Engineer: The target is a DUF1840 domain-containing protein from Rhodocyclaceae.

Target sequence: MIVKFQSVATADIITFADVARVLLKILGKEPTARGVIVPEDMTEALARLAALCHKEGESAEAAPDSGVGVEAHELVALSQRVQPFIRMFDRAHLAGKPVTWTAAKDFYED

Starting minibinder sequence: SVEKKVMAYFEKNLPEIRRAFKDNGVEDVDEAEEMLESMLRRNARKFPDDIEFYYEYIDAFIGR

Computed backbone of the complex, before any changes:
């Protein structure tokens, strides 16, 4: 299922429901068929997304004995998936404009 | 133009884009393709200042 994120400040983004669900959870939003992220929420959103990328780096270093922690390419893939949203929120915040999302239906975990 | 370059990159990667839709449970891949094509065309017309964003977006979309 596809979820579409829009703002007048920047390019529209579509993504898949599993990515969008994780993103909205980070933002403290329910994975409903539609919603809005207001500019005053975007500073915290950007901080949470940046912290997520940093935490992934720390998790990769948490393999002290002989084991390997989280694989580096998995952390890069998650970081890459969130990058368009980081740019979207940065542009929308700078312009003082909201971001909205729409989907065909609510997309709680199945 | 930025639009032409973005749409050429979309067309070049179309098989992988369609696979990404299928792998993520999209039922009507043709409809989803048209929606993405229209969105990218509108985006590139309205926001032409960063072509590298569109290339990176398509790469991320297909998992490259």
């Amino acid at each position: 299922m596809i979820v579409k994120f829009q703002s007048v400040a920047t390019a529209d983004i579509i993504t898949f429901a599993d990515v969008a669900r994780v993103l909205l959870k980070i933002l403290g939003k329910e994975p409903t068929a539609r919603g809005v992220i207001v500019p005053e929420d975007m500073t915290e959103a950007l901080a949470r997304l940046a912290a997520l990328c940093h935490k992934e780096g720390e998790s990769a270093e948490a393999a002290p004995d002989s084991g390997v922690g989280v694989e580096a390419h998995e952390l890069v893939a998650l970081s890459q998936r969130v990058q368009p949203f980081i740019r979207m929120f940065d542009r929308a915040h700078l312009a003082g404009k909201p971001v909205t999302w729409t989907a065909a239906k609510d997309f709680y975990e199945d | 133009s930025v639009e032409k370059k973005v749409m050429a990159y979309f067309e070049k990667n179309l098989p992988e884009i369609r696979r990404a839709f299928k792998d993520n449970g999209v039922e009507d891949v043709d409809e989803a393709e048209e929606m993405l094509e229209s969105m990218l065309r509108r985006n590139a017309r309205k926001f032409p200042d960063d072509i590298e964003f569109y290339y990176e977006y398509i790469d991320a979309f297909i998992g490259r």

Analyst: All structures and outcomes here are computed predictions of the binding interface, not measurements.

Engineer: The first step is F53M, in the binder's third helix. Phe53 rests against Pro84 and Arg87 on a target helix. What does methionine do?

Analyst: Computed binding goes up, and this variant becomes the current lead. Met53 keeps the contact with the target's Arg87, gives up Pro84 and reaches Ala11 in a target loop. A flexible side chain may fit the space between that helix and loop better than a rigid ring.

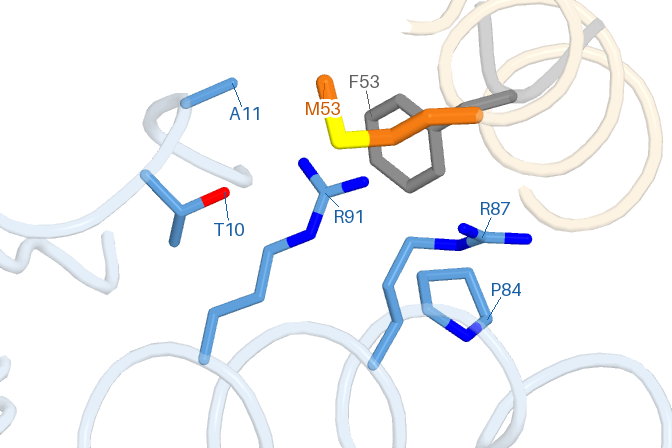
F53M near target Thr10, Ala11, Pro84, Arg87 and Arg91, with the old side chain gray, the new one orange and target residues blue. Dashes in these pictures mark polar contacts in a single prediction; the text counts only contacts that most of the models share.

Engineer: In the binder's second helix, Asn43 touches the target's Ala11 and Asp12 and hydrogen-bonds to the Asp12 backbone. How does N43R fare?

Analyst: The modelled interface deteriorates sharply, so Asn43 stays. The variant cannot be placed on the target with confidence, leaving no new contacts to interpret. Plausibly, a short amide suits this close approach to the target backbone, while arginine is too long.

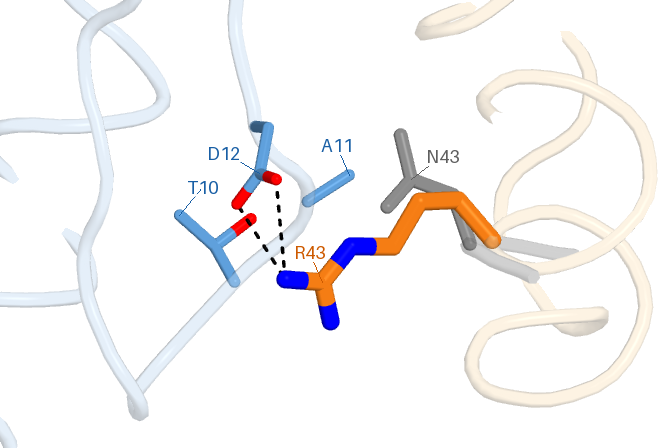
N43R with target Thr10, Ala11 and Asp12.

Engineer: What about F61M? The binder's Phe61, in helix three, lies against Ile14 and Phe16 on a target strand.

Analyst: Computed binding goes down, and the substitution is dropped. Met61 touches Ile14 but no longer Phe16. Elsewhere, binder Arg42 gains a salt bridge to target Asp12, but binder Ala20, Tyr57 and Ala60 lose contact with target Phe16, Ile13 and Pro84, respectively. The broad ring probably covers this hydrophobic patch better than a slender chain.

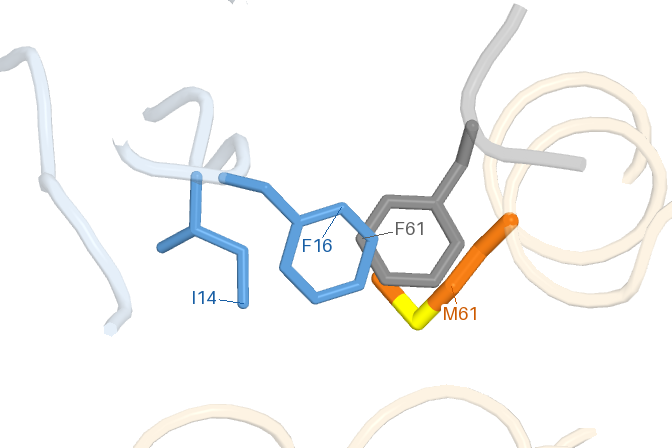
F61M beside target Ile14 and Phe16.

Engineer: F61K replaces the same ring, next to the target's Ile14 and Phe16, with lysine. What happens?

Analyst: Computed binding falls steeply, and the current lead keeps Phe61. Lys61 touches target Ile14 and hydrogen-bonds to its backbone, but misses Phe16. Other losses include the salt bridge from binder Asp50 to target Arg87. A hydrogen bond seems poor compensation for removing the ring and putting a charge beside nonpolar side chains.

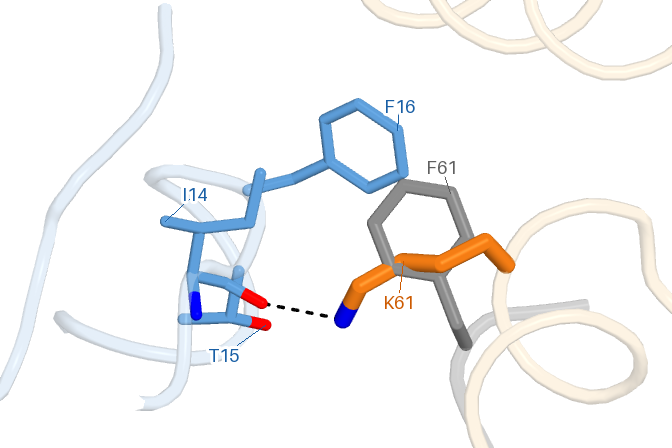
F61K with target Ile14, Thr15 and Phe16.

Engineer: N43K puts lysine in place of the binder asparagine that meets target Ala11 and bonds to the Asp12 backbone. What is the result?

Analyst: There is a large drop in computed binding, so Asn43 remains. As with arginine, no reliable bound arrangement emerges. Both replacements are long and positively charged, so the cause could be size, charge or loss of the amide's hydrogen-bonding geometry.

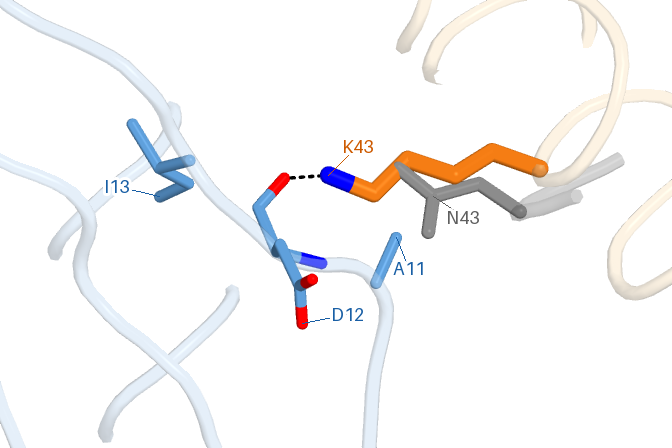
N43K near target Ala11, Asp12 and Ile13.

Engineer: The next step is Y57H, in the binder's third helix. Tyr57 contacts target Ile13 and Pro84 and hydrogen-bonds to the Ile14 backbone. How does histidine compare?

Analyst: The modelled interface improves, and Y57H joins F53M in the current lead. His57 retains the Ile13 contact and the backbone bond but leaves Pro84. Binder Met53 now reaches target Ile13 and Met88, binder Glu56 meets target Pro84, and binder Arg42 is no longer near the like charge of target Lys4. A side chain shorter than tyrosine may let the helix settle more comfortably.

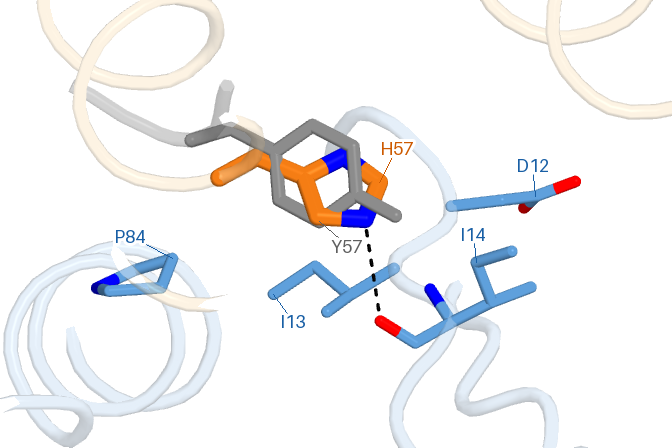
Y57H among target Asp12, Ile13, Ile14 and Pro84.

Engineer: In the binder's first helix, Asn24 touches target Phe16 and shares a backbone-to-backbone hydrogen bond with target Met1. What does N24M do?

Analyst: It lowers computed binding and is not kept. Met24 still touches Phe16, but the bond to Met1 disappears. Binder Val26 also loses target Ile2, and binder Ala60 loses its backbone hydrogen bond to target Arg81. Asparagine may support a local backbone shape that methionine does not.

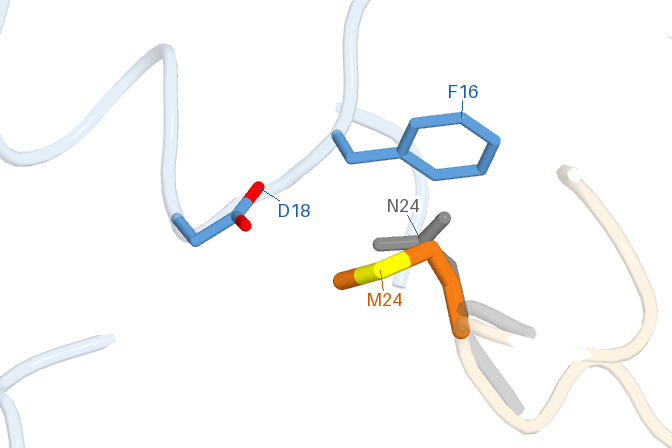
N24M with target Phe16 and Asp18.

Engineer: And N24F, which puts a ring at that binder position next to target Met1 and Phe16?

Analyst: The modelled interface deteriorates, so Asn24 stays. Phe24 spreads across target Phe16, Asp18 and Val19, yet it too lacks the Met1 bond. Both hydrophobic replacements suggest that a small polar residue suits this spot, even when a larger one touches more of the target.

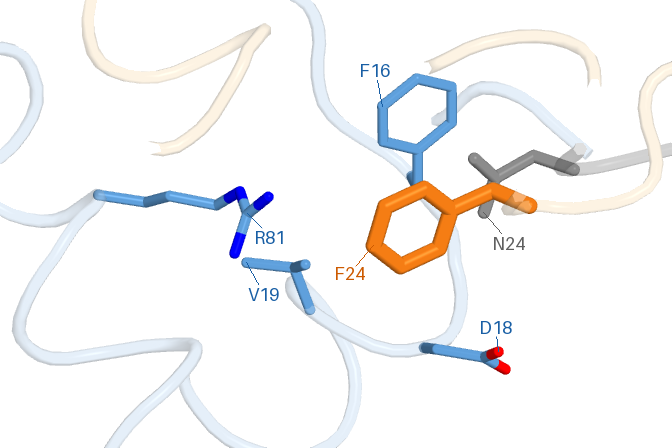
N24F near target Phe16, Asp18, Val19 and Arg81.

Engineer: E56D shortens an acidic side chain in the binder's third helix. Glu56 contacts target Gln83, Pro84 and Arg87, forming a salt bridge with the arginine. Does the length matter?

Analyst: Computed binding rises, and the current lead takes on E56D. Asp56 keeps all those interactions, while binder Met53 gains contact with target Pro84. Aspartate may hold the same salt bridge with less flexibility to give up, although the contacts alone do not settle the reason.

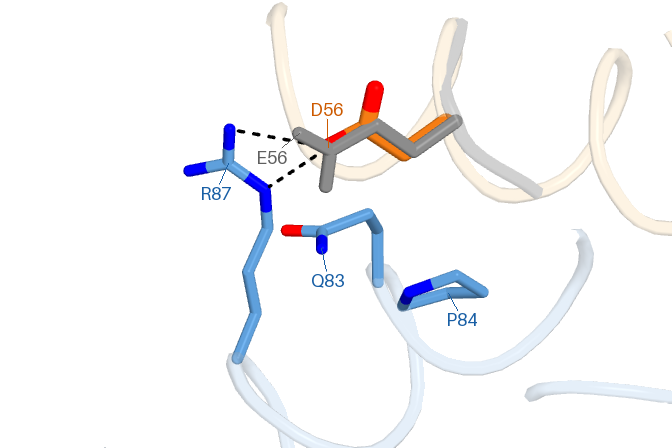
E56D beside target Gln83, Pro84 and Arg87.

Engineer: On the same binder helix, Tyr54 leans on target Ala11. What comes of Y54L?

Analyst: Computed binding goes down, and tyrosine is retained. Leu54 only grazes Ala11. Binder Asp50 and Met53 pick up interactions with target Thr10, while Met53 slips off target Pro84. Leucine probably lacks the reach and flat surface to cover this part of the loop.

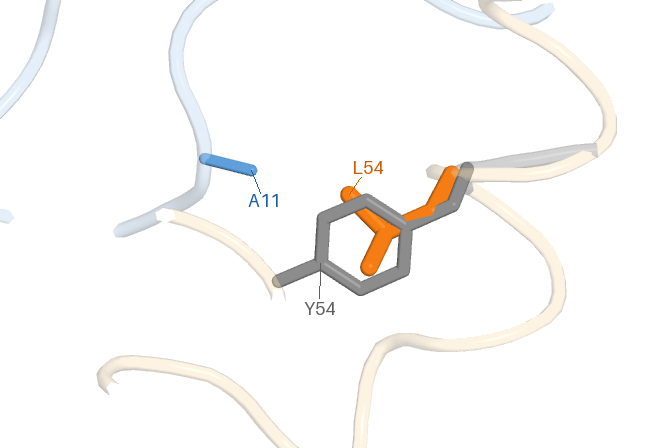
Y54L with target Ala11.

Engineer: I62Q changes a residue in the binder's third helix that only brushes target Arg81. How does that step turn out?

Analyst: The modelled interface deteriorates badly, so Ile62 stays. Gln62 makes only marginal contact with target Gln80. Binder Ala60 loses its backbone bond to target Arg81 and binder Met53 loses target Pro84, despite some gains along the binder's second helix. The direct contacts do not explain so large an effect; isoleucine may help position its own helix.

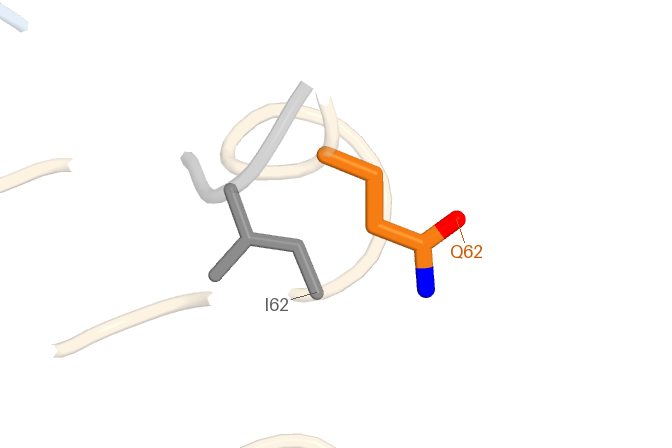
I62Q, with no target residue close enough to be drawn.

Engineer: The binder's His57 touches target Ile13 and hydrogen-bonds to the Ile14 backbone. What happens with H57F?

Analyst: Computed binding is about the same, and the current lead keeps histidine. Phe57 lies against both isoleucines without the hydrogen bond, while binder Met53 loses target Ile13, Pro84 and Met88. Nonpolar contact may offset those losses. Both rings are shorter than tyrosine, consistent with fit mattering more here than the bond.

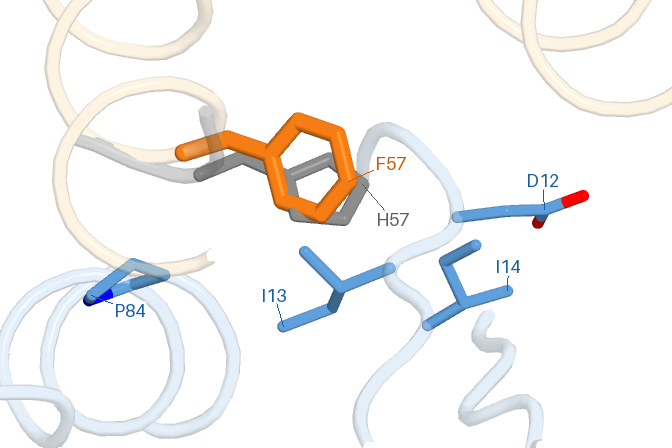
H57F among target Asp12, Ile13, Ile14 and Pro84.

Engineer: In the binder's first helix, Phe21 sits against Ile2 and Phe16 on the target's strands. What does F21Q give?

Analyst: Computed binding drops, so the substitution is left behind. Gln21 keeps Phe16 but loses Ile2. Binder Val26 and Phe61 gain contacts with target Phe16 and Ile2, respectively, but apparently cannot make up for a polar amide replacing a ring on this hydrophobic surface.

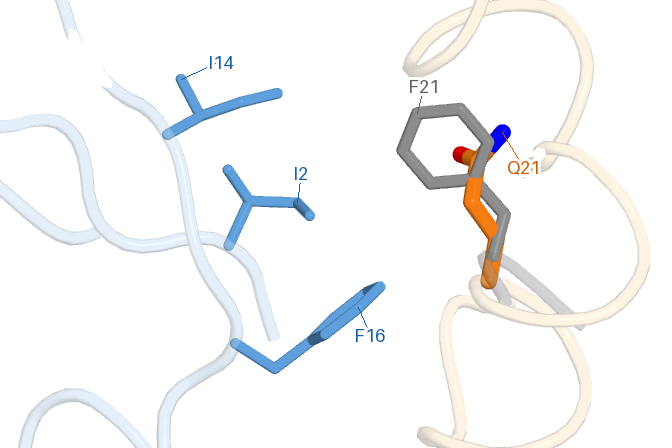
F21Q near target Ile2, Ile14 and Phe16.

Engineer: Asp50, in a binder loop, forms a salt bridge with target Arg91 in the current lead. How about D50E?

Analyst: The modelled interface holds roughly steady, and Asp50 stays. Glu50 pairs with target Arg87 instead, while binder Asp56 loses its own bridge to that arginine and its contact with target Pro84. This looks like an exchange of charge partners with no net benefit.

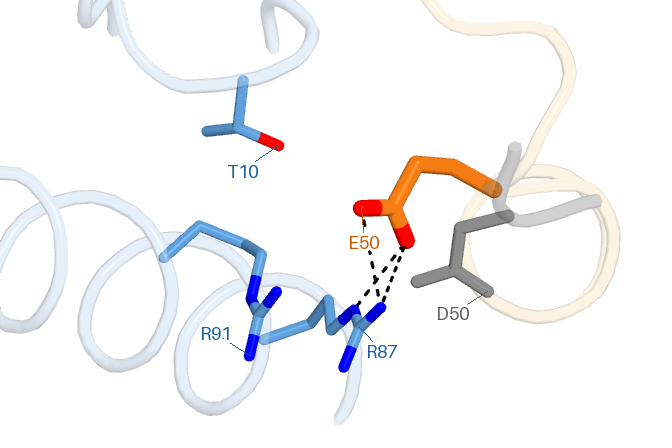
D50E with target Thr10, Arg87 and Arg91.

Engineer: F47Y adds a hydroxyl to a ring in that binder loop. Phe47 covers target Ala9, Thr10 and Ala11. What is the effect?

Analyst: Computed binding hardly moves, so Phe47 remains. Tyr47 keeps those contacts, touches target Val8 and hydrogen-bonds to its backbone. The new bond may only repay the cost of taking the hydroxyl out of water.

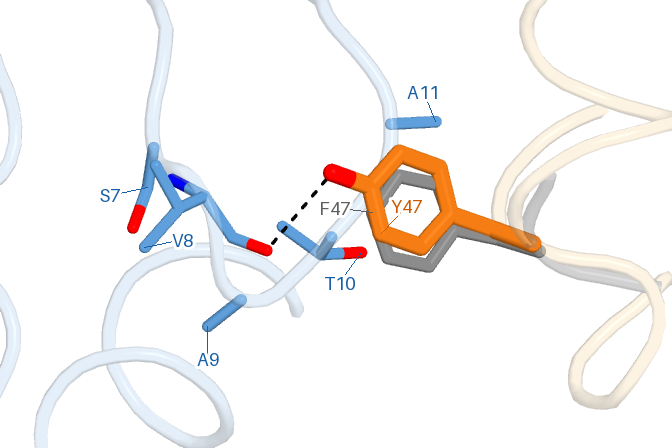
F47Y along target Ser7, Val8, Ala9, Thr10 and Ala11.

Engineer: Met39, in the binder's second helix, lies against target Asp12 and Ile14. How does M39Y fare?

Analyst: Computed binding goes down sharply, and methionine is kept. Tyr39 preserves both contacts and adds hydrogen bonds to the backbone of target Asp12 and Ile13, so the contacts do not explain the drop. A bulky, rigid ring may strain a site that methionine can adapt to.

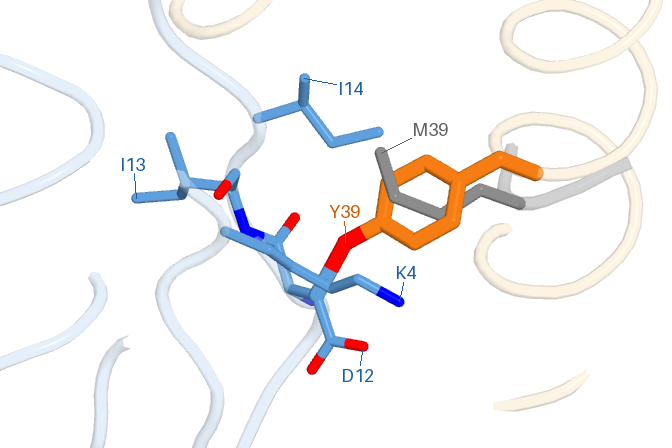
M39Y near target Lys4, Asp12, Ile13 and Ile14.

Engineer: Which design is best overall?

Analyst: The one carrying F53M, Y57H and E56D, all in the third helix. Its computed binding is far above that of the start, and its interface is predicted with confidence.

Final sequence: SVEKKVMAYFEKNLPEIRRAFKDNGVEDVDEAEEMLESMLRRNARKFPDDIEMYYDHIDAFIGR

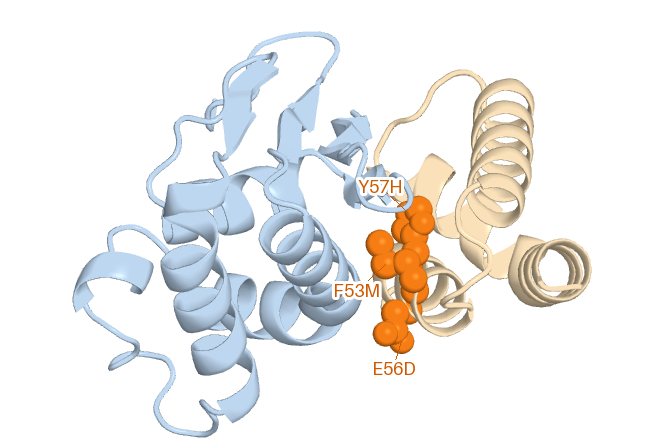
The whole final complex, with the target pale blue, the binder pale orange and the side chains changed by F53M, E56D and Y57H as orange spheres.

Engineer: What does this target want from a binder?

Analyst: The predictions favor aromatic cover over the target's Ile2, Ile14 and Phe16, supplied by binder Phe21 and Phe61, with the small polar Asn24 alongside. Around target Asp12, they favor the binder's flexible Met39 and its short, backbone-bonding Asn43. The target loop from Ala9 to Ala11 suits rings: phenylalanine or tyrosine at binder position 47, and tyrosine over leucine at 54.

Between target Ile13 and the helix bearing Pro84, they favor methionine at binder position 53 and a ring shorter than tyrosine at 57. Target Arg87 and Arg91 pair with acids, preferably aspartate at binder position 56 and either aspartate or glutamate at 50.

On the binder, the predictions argue against long positive side chains at 43, loss of the rings at 21 and 61, large hydrophobic residues at 24, and tyrosine at 39 despite its extra hydrogen bonds. They also strongly favor isoleucine over glutamine at 62, even though that position scarcely meets the target.